The target was a DUF2513 domain-containing protein from Croceicoccus marinus.

Target sequence: MTRDMDTVRSLLLAIAGRSSDQAKEPFNDERFSGDELDFYMPLLSERGLIKTEMFNPLGANNIWLSVRLTWDGHDFLDTIRDDEIWRQTKEGVQKAGGFSLDLLKALAKGLVKKKIETHTGVELDL

Starting minibinder sequence: DESKRKTEARIFGNPEALKELIRAFMNNRGKRFSDEEIQRIYDEVRERGIRELESLFAFLRSV

A model of the two together, with the target as the first chain:
Amino acid sequence: MTRDMDTVRSLLLAIAGRSSDQAKEPFNDERFSGDELDFYMPLLSERGLIKTEMFNPLGANNIWLSVRLTWDGHDFLDTIRDDEIWRQTKEGVQKAGGFSLDLLKALAKGLVKKKIETHTGVELDL
Amino acid sequence: DESKRKTEARIFGNPEALKELIRAFMNNRGKRFSDEEIQRIYDEVRERGIRELESLFAFLRSV
């Protein structure tokens, strides 16, 4: 399975859209297959965007017992909620020769900073 | 969904797997149960005829 930037964004949005009560429940969302969750959840957790607990029933897909965004996960998602920022971020990452979550995060942050400075005339020291 | 059916078959067809899932679910919710308490919960799951994950989790929330 190849990493897909739009799937990452959609999954983060789905996780963020759960209420605090729903976040305590096993993750269930028909937009994502078990194979997709088994691929993306560990990657997002490894990069500090989510925290999760899971159960592995050998020979079948994992059960994601809880899933929530970290502080960094919320910050990242907030930078890419804007469709234009997201489009530009994807273009930049693609031109750099492939998927890198670290590059995606850095580029999205830089584009948001630039947009704010352009609209307000205030230089941000971030 | 064939993937969901496979998962449910692996869990509900294997007493050890089901007990481990019950323990993991309760631990995730901050509840620590002895092996004897997990066995009692497992027996109740079987007595109620629970065979689907959503039904299992709904029951476990009430425990």
């Amino acid at each position: 399975m190849t990493r897909d930037m739009d799937t990452v964004r959609s999954l983060l949005l789905a996780i963020a859209g759960r209420s605090s009560d729903q976040a305590k429940e096993p993750f269930n969302d028909e937009r994502f297959s078990g194979d997709e969750l088994d691929f993306y959840m560990p990657l997002l957790s490894e990069r500090g965007l989510i925290k999760t607990e899971m159960f592995n029933p050998l020979g079948a897909n994992n059960i994601w017992l809880s899933v929530r965004l970290t502080w960094d996960g919320h910050d990242f998602l907030d930078t890419i909620r804007d469709d234009e920022i997201w489009r530009q971020t994807k273009e930049g990452v693609q031109k750099a020769g492939g998927f890198s979550l670290d590059l995606l995060k850095a580029l999205a942050k830089g584009l948001v900073k630039k947009k704010i400075e352009t609209h307000t005339g205030v230089e941000l020291d971030l | 969904d064939e993937s969901k059916r496979k998962t449910e078959a692996r869990i509900f067809g294997n007493p050890e797997a089901l007990k481990e899932l019950i323990r993991a679910f309760m631990n995730n919710r901050g509840k620590r149960f002895s092996d004897e308490e997990i066995q009692r919960i497992y027996d109740e799951v079987r007595e109620r005829g629970i065979r689907e994950l959503e039904s299992l989790f709904a029951f476990l929330r009430s425990v």

All structures and outcomes described here were computed predictions, and none was checked by experiment.

## Step 1: T7S

The mutation T7S removed a methyl group from Thr7, in the binder's first helix, which rested against the target's Ala60. The variant ranked lower than the starting design and was dropped. It could not be placed reliably on the target, so its contacts were unknown, but the methyl group may have supplied useful nonpolar packing.

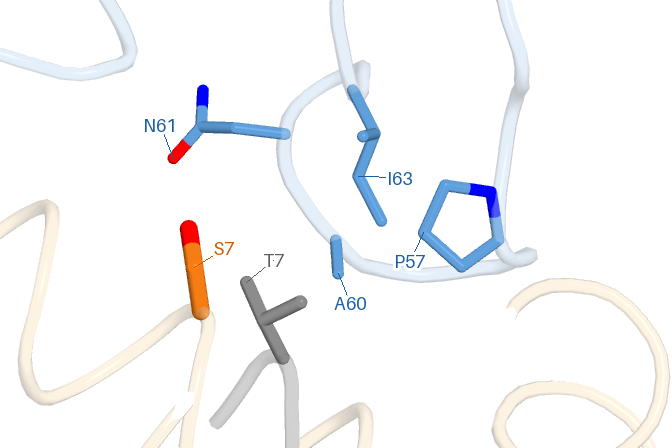
T7S near Pro57, Ala60, Asn61 and Ile63 of the target, with the old side chain in gray, the new one in orange and target residues in blue. Dashes in these pictures mark polar contacts in a single prediction; the text goes by what most predictions agree on, which may be fewer bonds.

## Step 2: R10V+A17V

Binder Arg10, in helix 1, hydrogen-bonded to the backbone of target Leu58, while Ala17, in helix 2, only grazed target Phe55. With R10V+A17V, predicted binding was about the same, and the starting design stayed. Val10 packed against target Ala60 and Val17 against Phe55. The added packing may simply have offset the lost hydrogen bond.

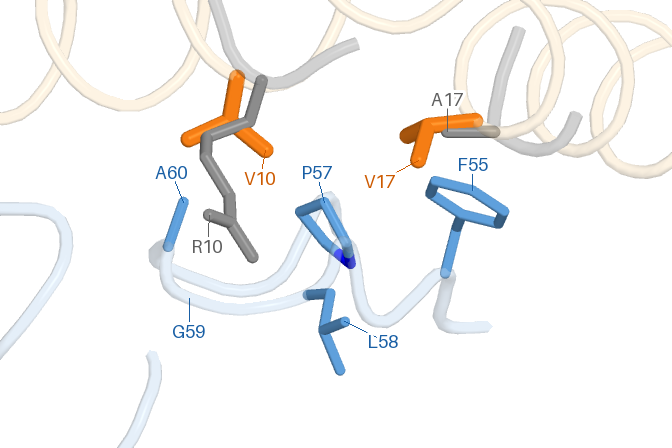
R10V+A17V with target Phe55 and the stretch from Pro57 to Ala60.

## Step 3: S3Q+R10V

S3Q+R10V changed two residues in helix 1: Ser3, which hydrogen-bonded to target Asn61, and Arg10, with its bond to the Leu58 backbone. This pair ranked higher and became the best design so far.

Gln3 lay against target Asp35 and hydrogen-bonded to its side chain and to the backbone of Gly34 and Asp35. Val10 again met Ala60. Glutamine's longer reach probably let its amide engage this helical part of the target, although neither mutation was tested alone in this step.

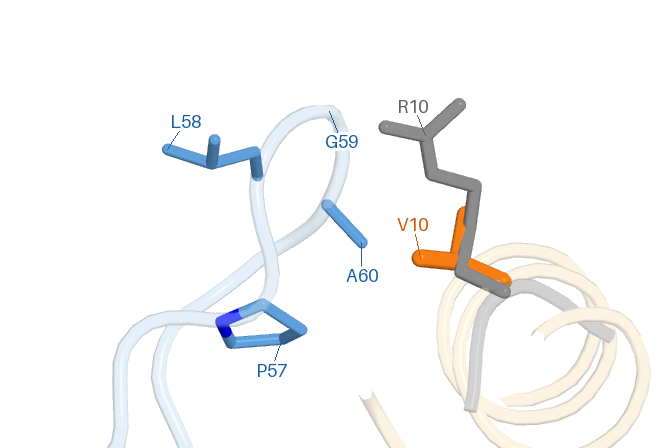
R10V beside target Pro57, Leu58, Gly59 and Ala60.

## Step 4: K6Q+L21T

Lys6 in helix 1 brushed target Gly59 and Ala60, and Leu21 in helix 2 sat against target Phe55 and Ile63. After K6Q+L21T, predicted binding was far weaker, and both mutations were discarded. No dependable complex emerged. A shorter, more polar threonine could have left those hydrophobic target residues poorly covered, but a cost from K6Q could not be excluded.

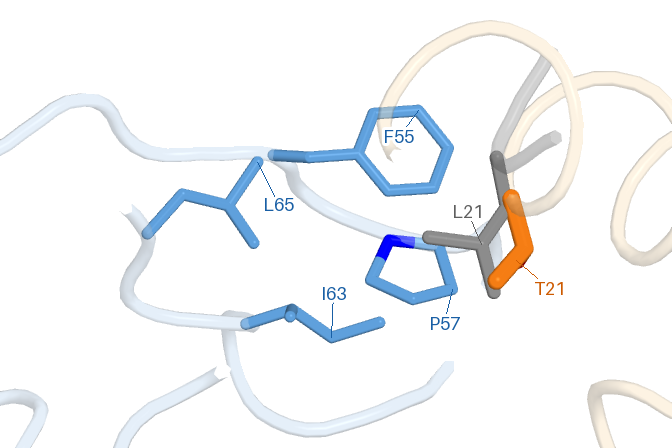
L21T with target Phe55, Pro57, Ile63 and Leu65.

## Step 5: L21F+R61L

L21F+R61L replaced the leucine that touched target Phe55 and Ile63, along with Arg61 in helix 4, which lay against target Glu25 and formed a salt bridge with it. The variant ranked far lower than the best design so far, and its position on the target was uncertain. Leucine had no charge to offer Glu25, and a rigid phenylalanine ring may have fitted poorly at position 21. Either could have caused the decline.

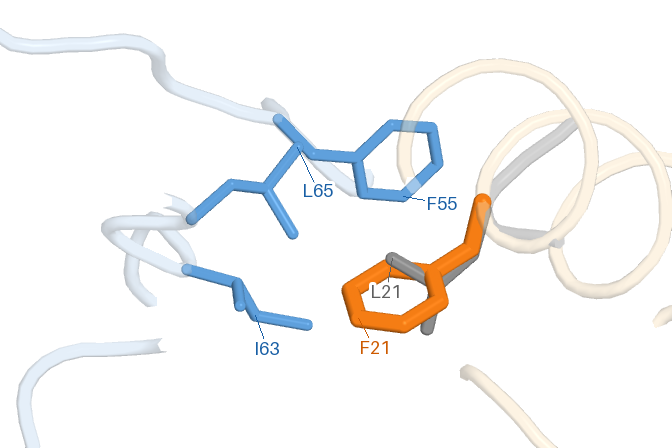
L21F laid onto the earlier design's pose, near target Phe55, Ile63 and Leu65.

## Step 6: Q3H+F57L

Binder Gln3 held hydrogen bonds to target Gly34 and Asp35, and Phe57, in helix 4, leaned on target Pro26. Q3H+F57L made predicted binding much weaker and was not kept. Without a trustworthy model of the complex, the reasons were tentative. Histidine may not have matched the geometry of glutamine's amide, and leucine lacked the flat aromatic face that often packs well against proline.

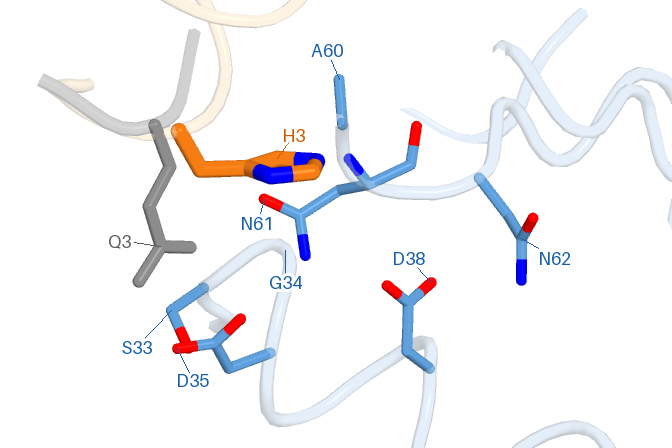
Q3H overlaid on the earlier design's pose, with target residues including Gly34, Asp35 and Asn61.

## Step 7: E20L+N28D

E20L+N28D altered helix 2, where Glu20 rested on target Phe55. The binder's Asn28 touched target Glu53 and hydrogen-bonded to Ser66 and the Leu65 backbone. The result ranked far lower and was set aside, with no clear binding arrangement.

Aspartate resembles asparagine in shape, but it could not donate the same hydrogen bonds and would have put a negative charge near Glu53. That was a plausible cause, though its effect could not be separated from that of E20L.

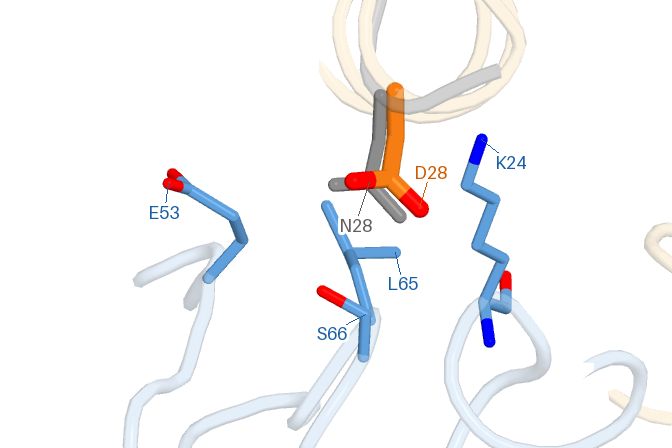
N28D placed on the earlier design's pose, among target Lys24, Glu53, Leu65 and Ser66.

## Step 8: A24K

Ala24, in binder helix 2, made only glancing contact with target Phe55 and Leu65. A24K lengthened this side chain. Predicted binding was stronger, so the mutation joined S3Q+R10V in the best design so far.

The new lysine packed against Phe55 and Leu65 and hydrogen-bonded to the backbone of target Met54, while binder Asn28 lost its contact with Glu53. Lysine probably suited the site because its hydrocarbon stem could cover nonpolar side chains while its amino group reached a backbone carbonyl.

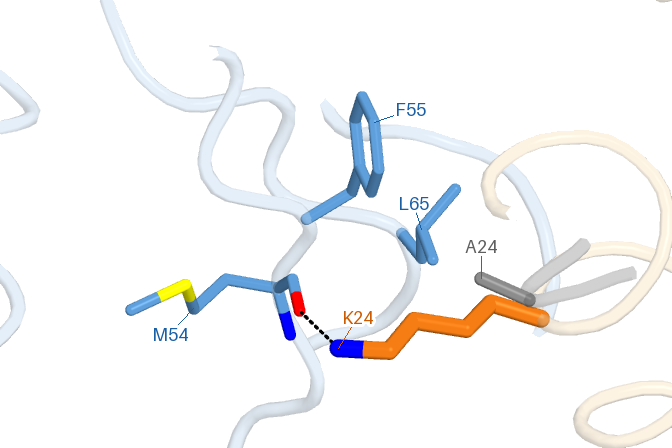
A24K with target Met54, Phe55 and Leu65.

## Step 9: T7V+L21N

By now binder Thr7 touched target Ala60 and Ile63, and Leu21 still lay against Phe55 and Ile63. T7V+L21N made the first position less polar and the second more so. It ranked far lower and was rejected. The modelled placement was unreliable, but asparagine, like threonine earlier, seemed a poor partner for the hydrophobic surface facing position 21. Losing the Thr7 hydroxyl may also have mattered.

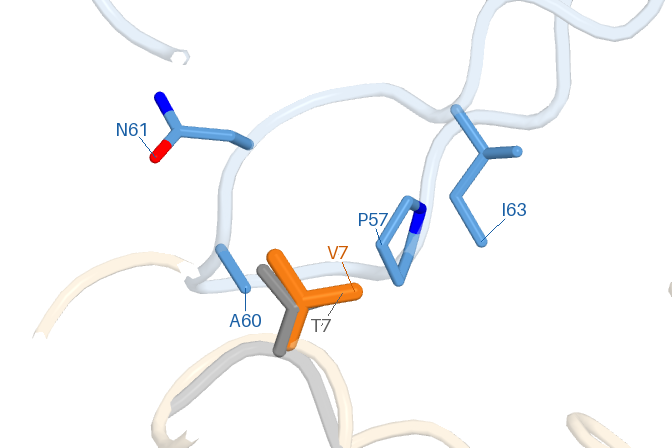
T7V superimposed on the earlier design's pose, near target Pro57, Ala60, Asn61 and Ile63.

## Step 10: Q3S+K24A

Q3S+K24A restored two starting residues. It removed Gln3, bonded to target Gly34 and Asp35, and binder Lys24, which engaged target Met54, Phe55 and Leu65. Predicted binding became far weaker, so the glutamine and lysine stayed.

Ser3 returned to target Asn61, and Ala24 scarcely reached Phe55 and Leu65. Binder Asn28 regained its Glu53 contact but lost a bond to the backbone of target Lys24, and binder Glu54 gained a hydrogen bond to target Asn28. The recovered contacts apparently could not replace those of the longer side chains.

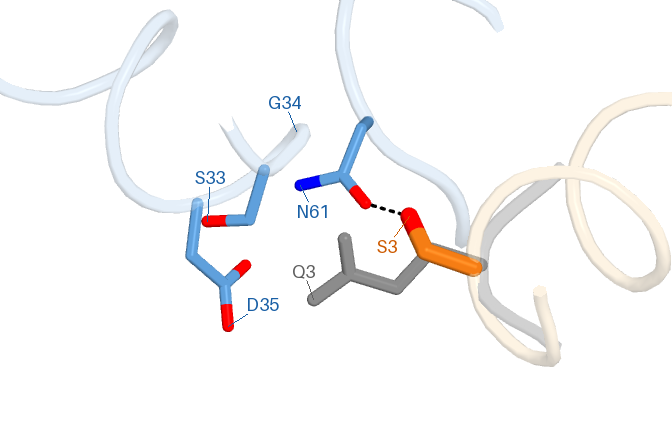
Q3S with target Ser33, Gly34, Asp35 and Asn61.

## Step 11: E20G+R61F

Two charged binder residues changed in E20G+R61F: Glu20, which lay on target Phe55, and Arg61, the salt-bridge partner of target Glu25. This variant ranked far below the best design so far and had no credible bound structure. Glycine left no side chain for packing and may have loosened helix 2, while phenylalanine could not pair with a negative charge. The share of each mutation was unknown.

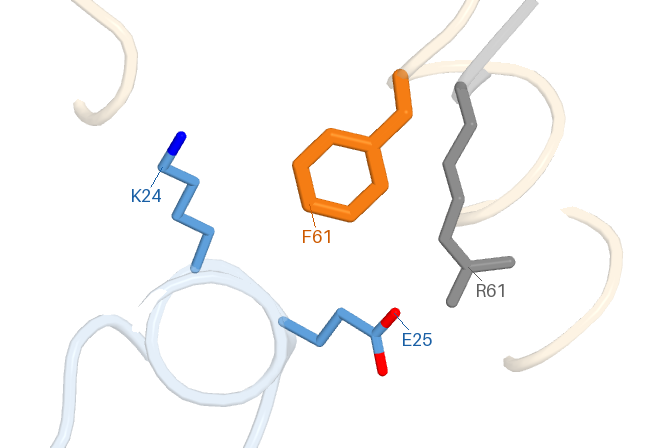
R61F near target Lys24 and Glu25.

## Step 12: T7I

T7I put a larger, wholly nonpolar side chain in place of Thr7, which contacted target Ala60 and Ile63. Predicted binding was much weaker, and threonine was retained.

Ile7 kept those contacts and added target Asn61, and binder Asn28 again touched Glu53. However, Val10 lost Ala60, Ile11 lost Ile63, and binder Asn28 lost its bond to the target's Lys24 backbone. The extra bulk may have pushed neighboring binder residues off the target. Together with T7S, this suggested a narrow tolerance for size at position 7.

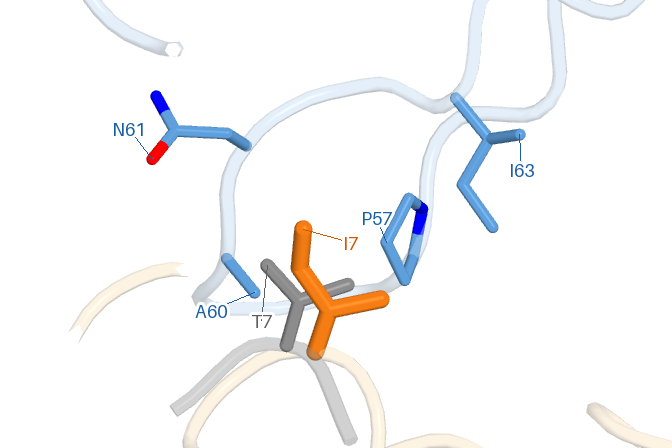
T7I beside target Pro57, Ala60, Asn61 and Ile63.

## Step 13: N28V+F57W

Binder Asn28 hydrogen-bonded to target Ser66 and to the backbone of target Lys24 and Leu65, while binder Phe57 touched Pro26. With N28V+F57W the design ranked far higher, and both mutations were carried forward.

Val28 packed against target Lys24, Glu53 and Ser66, and Trp57 spanned Pro26, Ile63 and Leu65. Binder Leu21 and Phe25 also gained contact with Leu65, although Thr7 lost Ala60. A more continuous hydrophobic interface around Leu65 probably outweighed the lost hydrogen bonds, whose net value can be small because water competes for them. Neither mutation was tried alone, so the credit belonged to the pair.

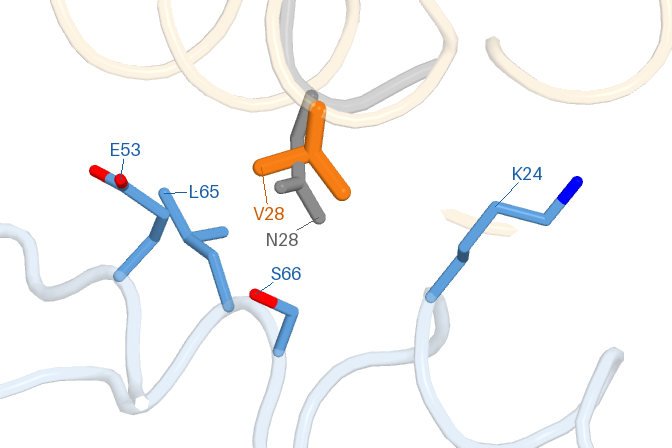
N28V among target Lys24, Glu53, Leu65 and Ser66.

## Step 14: E36A+Y42F

E36A+Y42F changed Glu36 and Tyr42 in binder helix 3, neither of which had a lasting contact with the target. The ranking hardly moved, and the pair was not adopted. Ala36 and Phe42 also stayed out of the interface, which likely explained why removing a charge and a hydroxyl mattered so little.

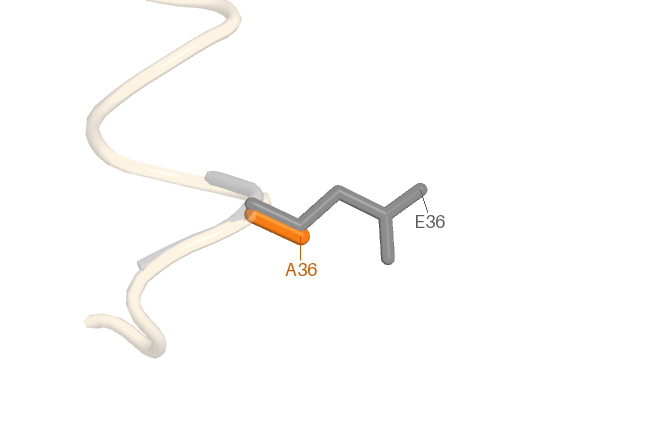
E36A, with no target residue close enough to be drawn.

## Step 15: K4R

Lys4 lay in helix 1 but did not consistently touch the target. K4R exchanged it for another positively charged residue and left predicted binding essentially unchanged, so lysine stayed. Arg4 found no regular partner either, suggesting that this position contributed little despite its place next to Gln3.

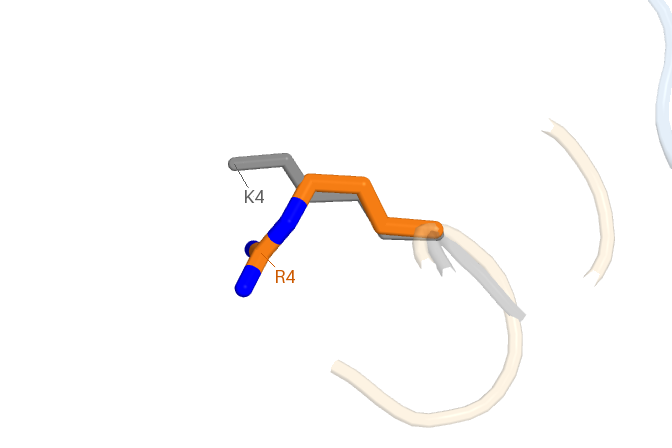
K4R, with no target residue within drawing distance.

## Step 16: I11Y+E54T

Ile11, in helix 1, nestled against target Phe55, Pro57 and Ile63, and Glu54, in helix 4, hydrogen-bonded to target Asn28. The I11Y+E54T variant ranked far lower and was abandoned. How it would sit on the target remained unresolved. Tyrosine may have been too large for the space isoleucine filled, and threonine may have been too short to reach the target's asparagine.

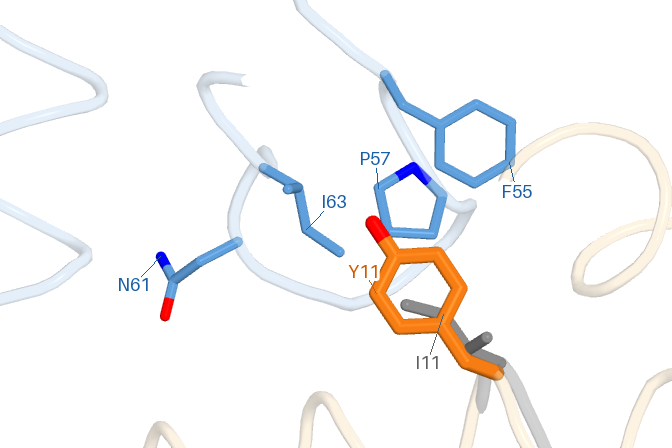
I11Y with target Phe55, Pro57, Asn61 and Ile63.

## Step 17: E20Y

E20Y introduced an aromatic ring where binder Glu20 rested on target Phe55. Predicted binding was far weaker, and glutamate remained.

Tyr20 still touched Phe55. Elsewhere, binder Thr7 regained Ala60, and binder Arg29 lost a hydrogen bond to the backbone of target Lys24. These modest shifts did not explain so large a drop. Leucine and glycine at position 20 had also fared badly, but only tyrosine was tested without a second mutation.

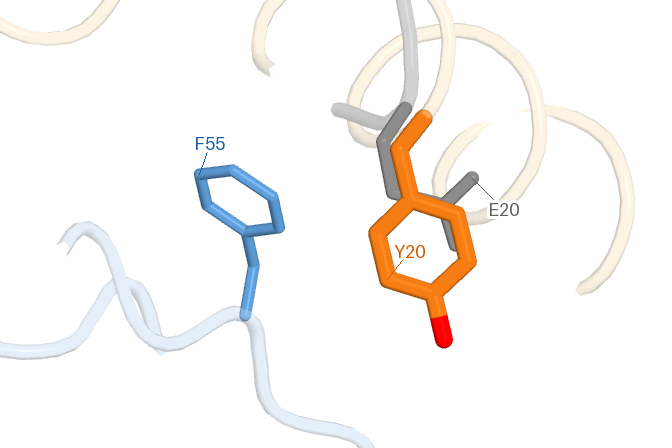
E20Y next to target Phe55.

## Step 18: K6R

In the best design so far, Lys6 in helix 1 hydrogen-bonded to the backbone of target Gly59. K6R ranked about level with that design and was not taken up. Arg6 made the same bond, so either long, positively charged donor appeared able to serve this part of the target loop.

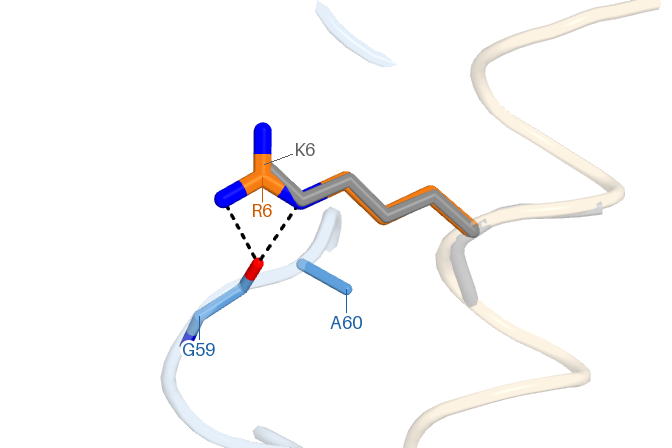
K6R near target Gly59 and Ala60.

## Step 19: T7F+F25V

T7F+F25V enlarged Thr7, which touched target Ile63, and shrank Phe25 in helix 2, which covered target Pro26 and Leu65. Predicted binding was much weaker, and neither mutation was kept. The variant found no convincing position on the target. Phenylalanine may have crowded position 7, as isoleucine seemed to, while valine may have left a gap over Pro26 and Leu65.

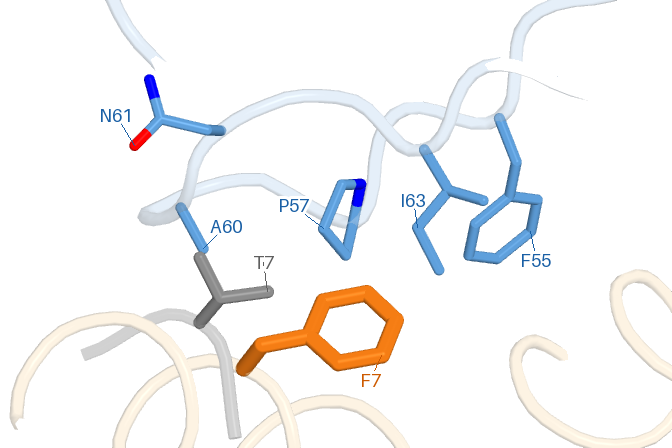
T7F with target Phe55, Pro57, Ala60, Asn61 and Ile63.

## The final design and the target's preferences

The best design overall came from step 13 and carried S3Q+R10V+A24K+N28V+F57W. It ranked far higher than the starting design, and its interface was predicted with confidence.

Final sequence: DEQKRKTEAVIFGNPEALKELIRKFMNVRGKRFSDEEIQRIYDEVRERGIRELESLWAFLRSV

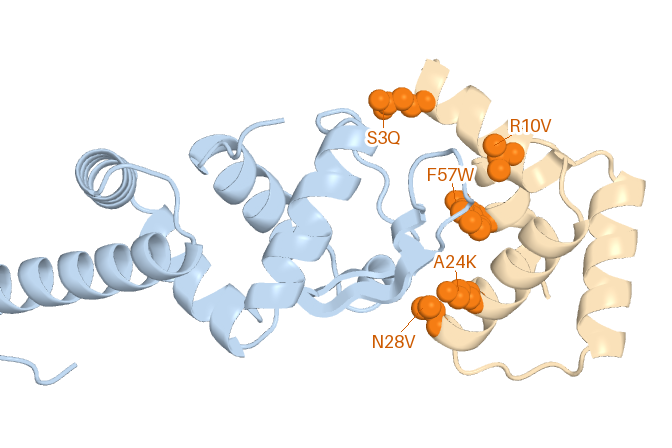
The whole final complex, with the target in pale blue, the binder in pale orange and the side chains that differ from the start as orange spheres.

The predictions favored a binder that closely covered the target's hydrophobic Phe55, Pro57, Ile63, Leu65 and Pro26. Aliphatic side chains at binder positions 10, 11, 21 and 53 and aromatic ones at 25 and 57 provided that cover. The largest gain came from pairing tryptophan at 57 with a compact valine at 28. Position 7 did best with threonine, since both serine and isoleucine ranked lower.

Around this core, the predictions favored long polar side chains, often ones that reached the target's backbone. These were glutamine at 3 for Gly34 and Asp35, lysine or arginine at 6 for Gly59, and lysine at 24 for Met54. Binder Arg29 and Arg61 complemented the charge of target Glu25, and binder Glu54 bonded to target Asn28. Glutamate was preferred at 20, for reasons the contacts did not reveal.

The predictions argued against extra bulk at position 7 and tyrosine at 20. Less directly, because the evidence came from paired mutations, they disfavored polar or aromatic replacements for Leu21, tyrosine at 11, aspartate at 28, smaller residues at 25 and 57, and loss of the positive charge at 61. Changes at positions 4, 36 and 42, which lacked stable target contacts, offered no predicted benefit.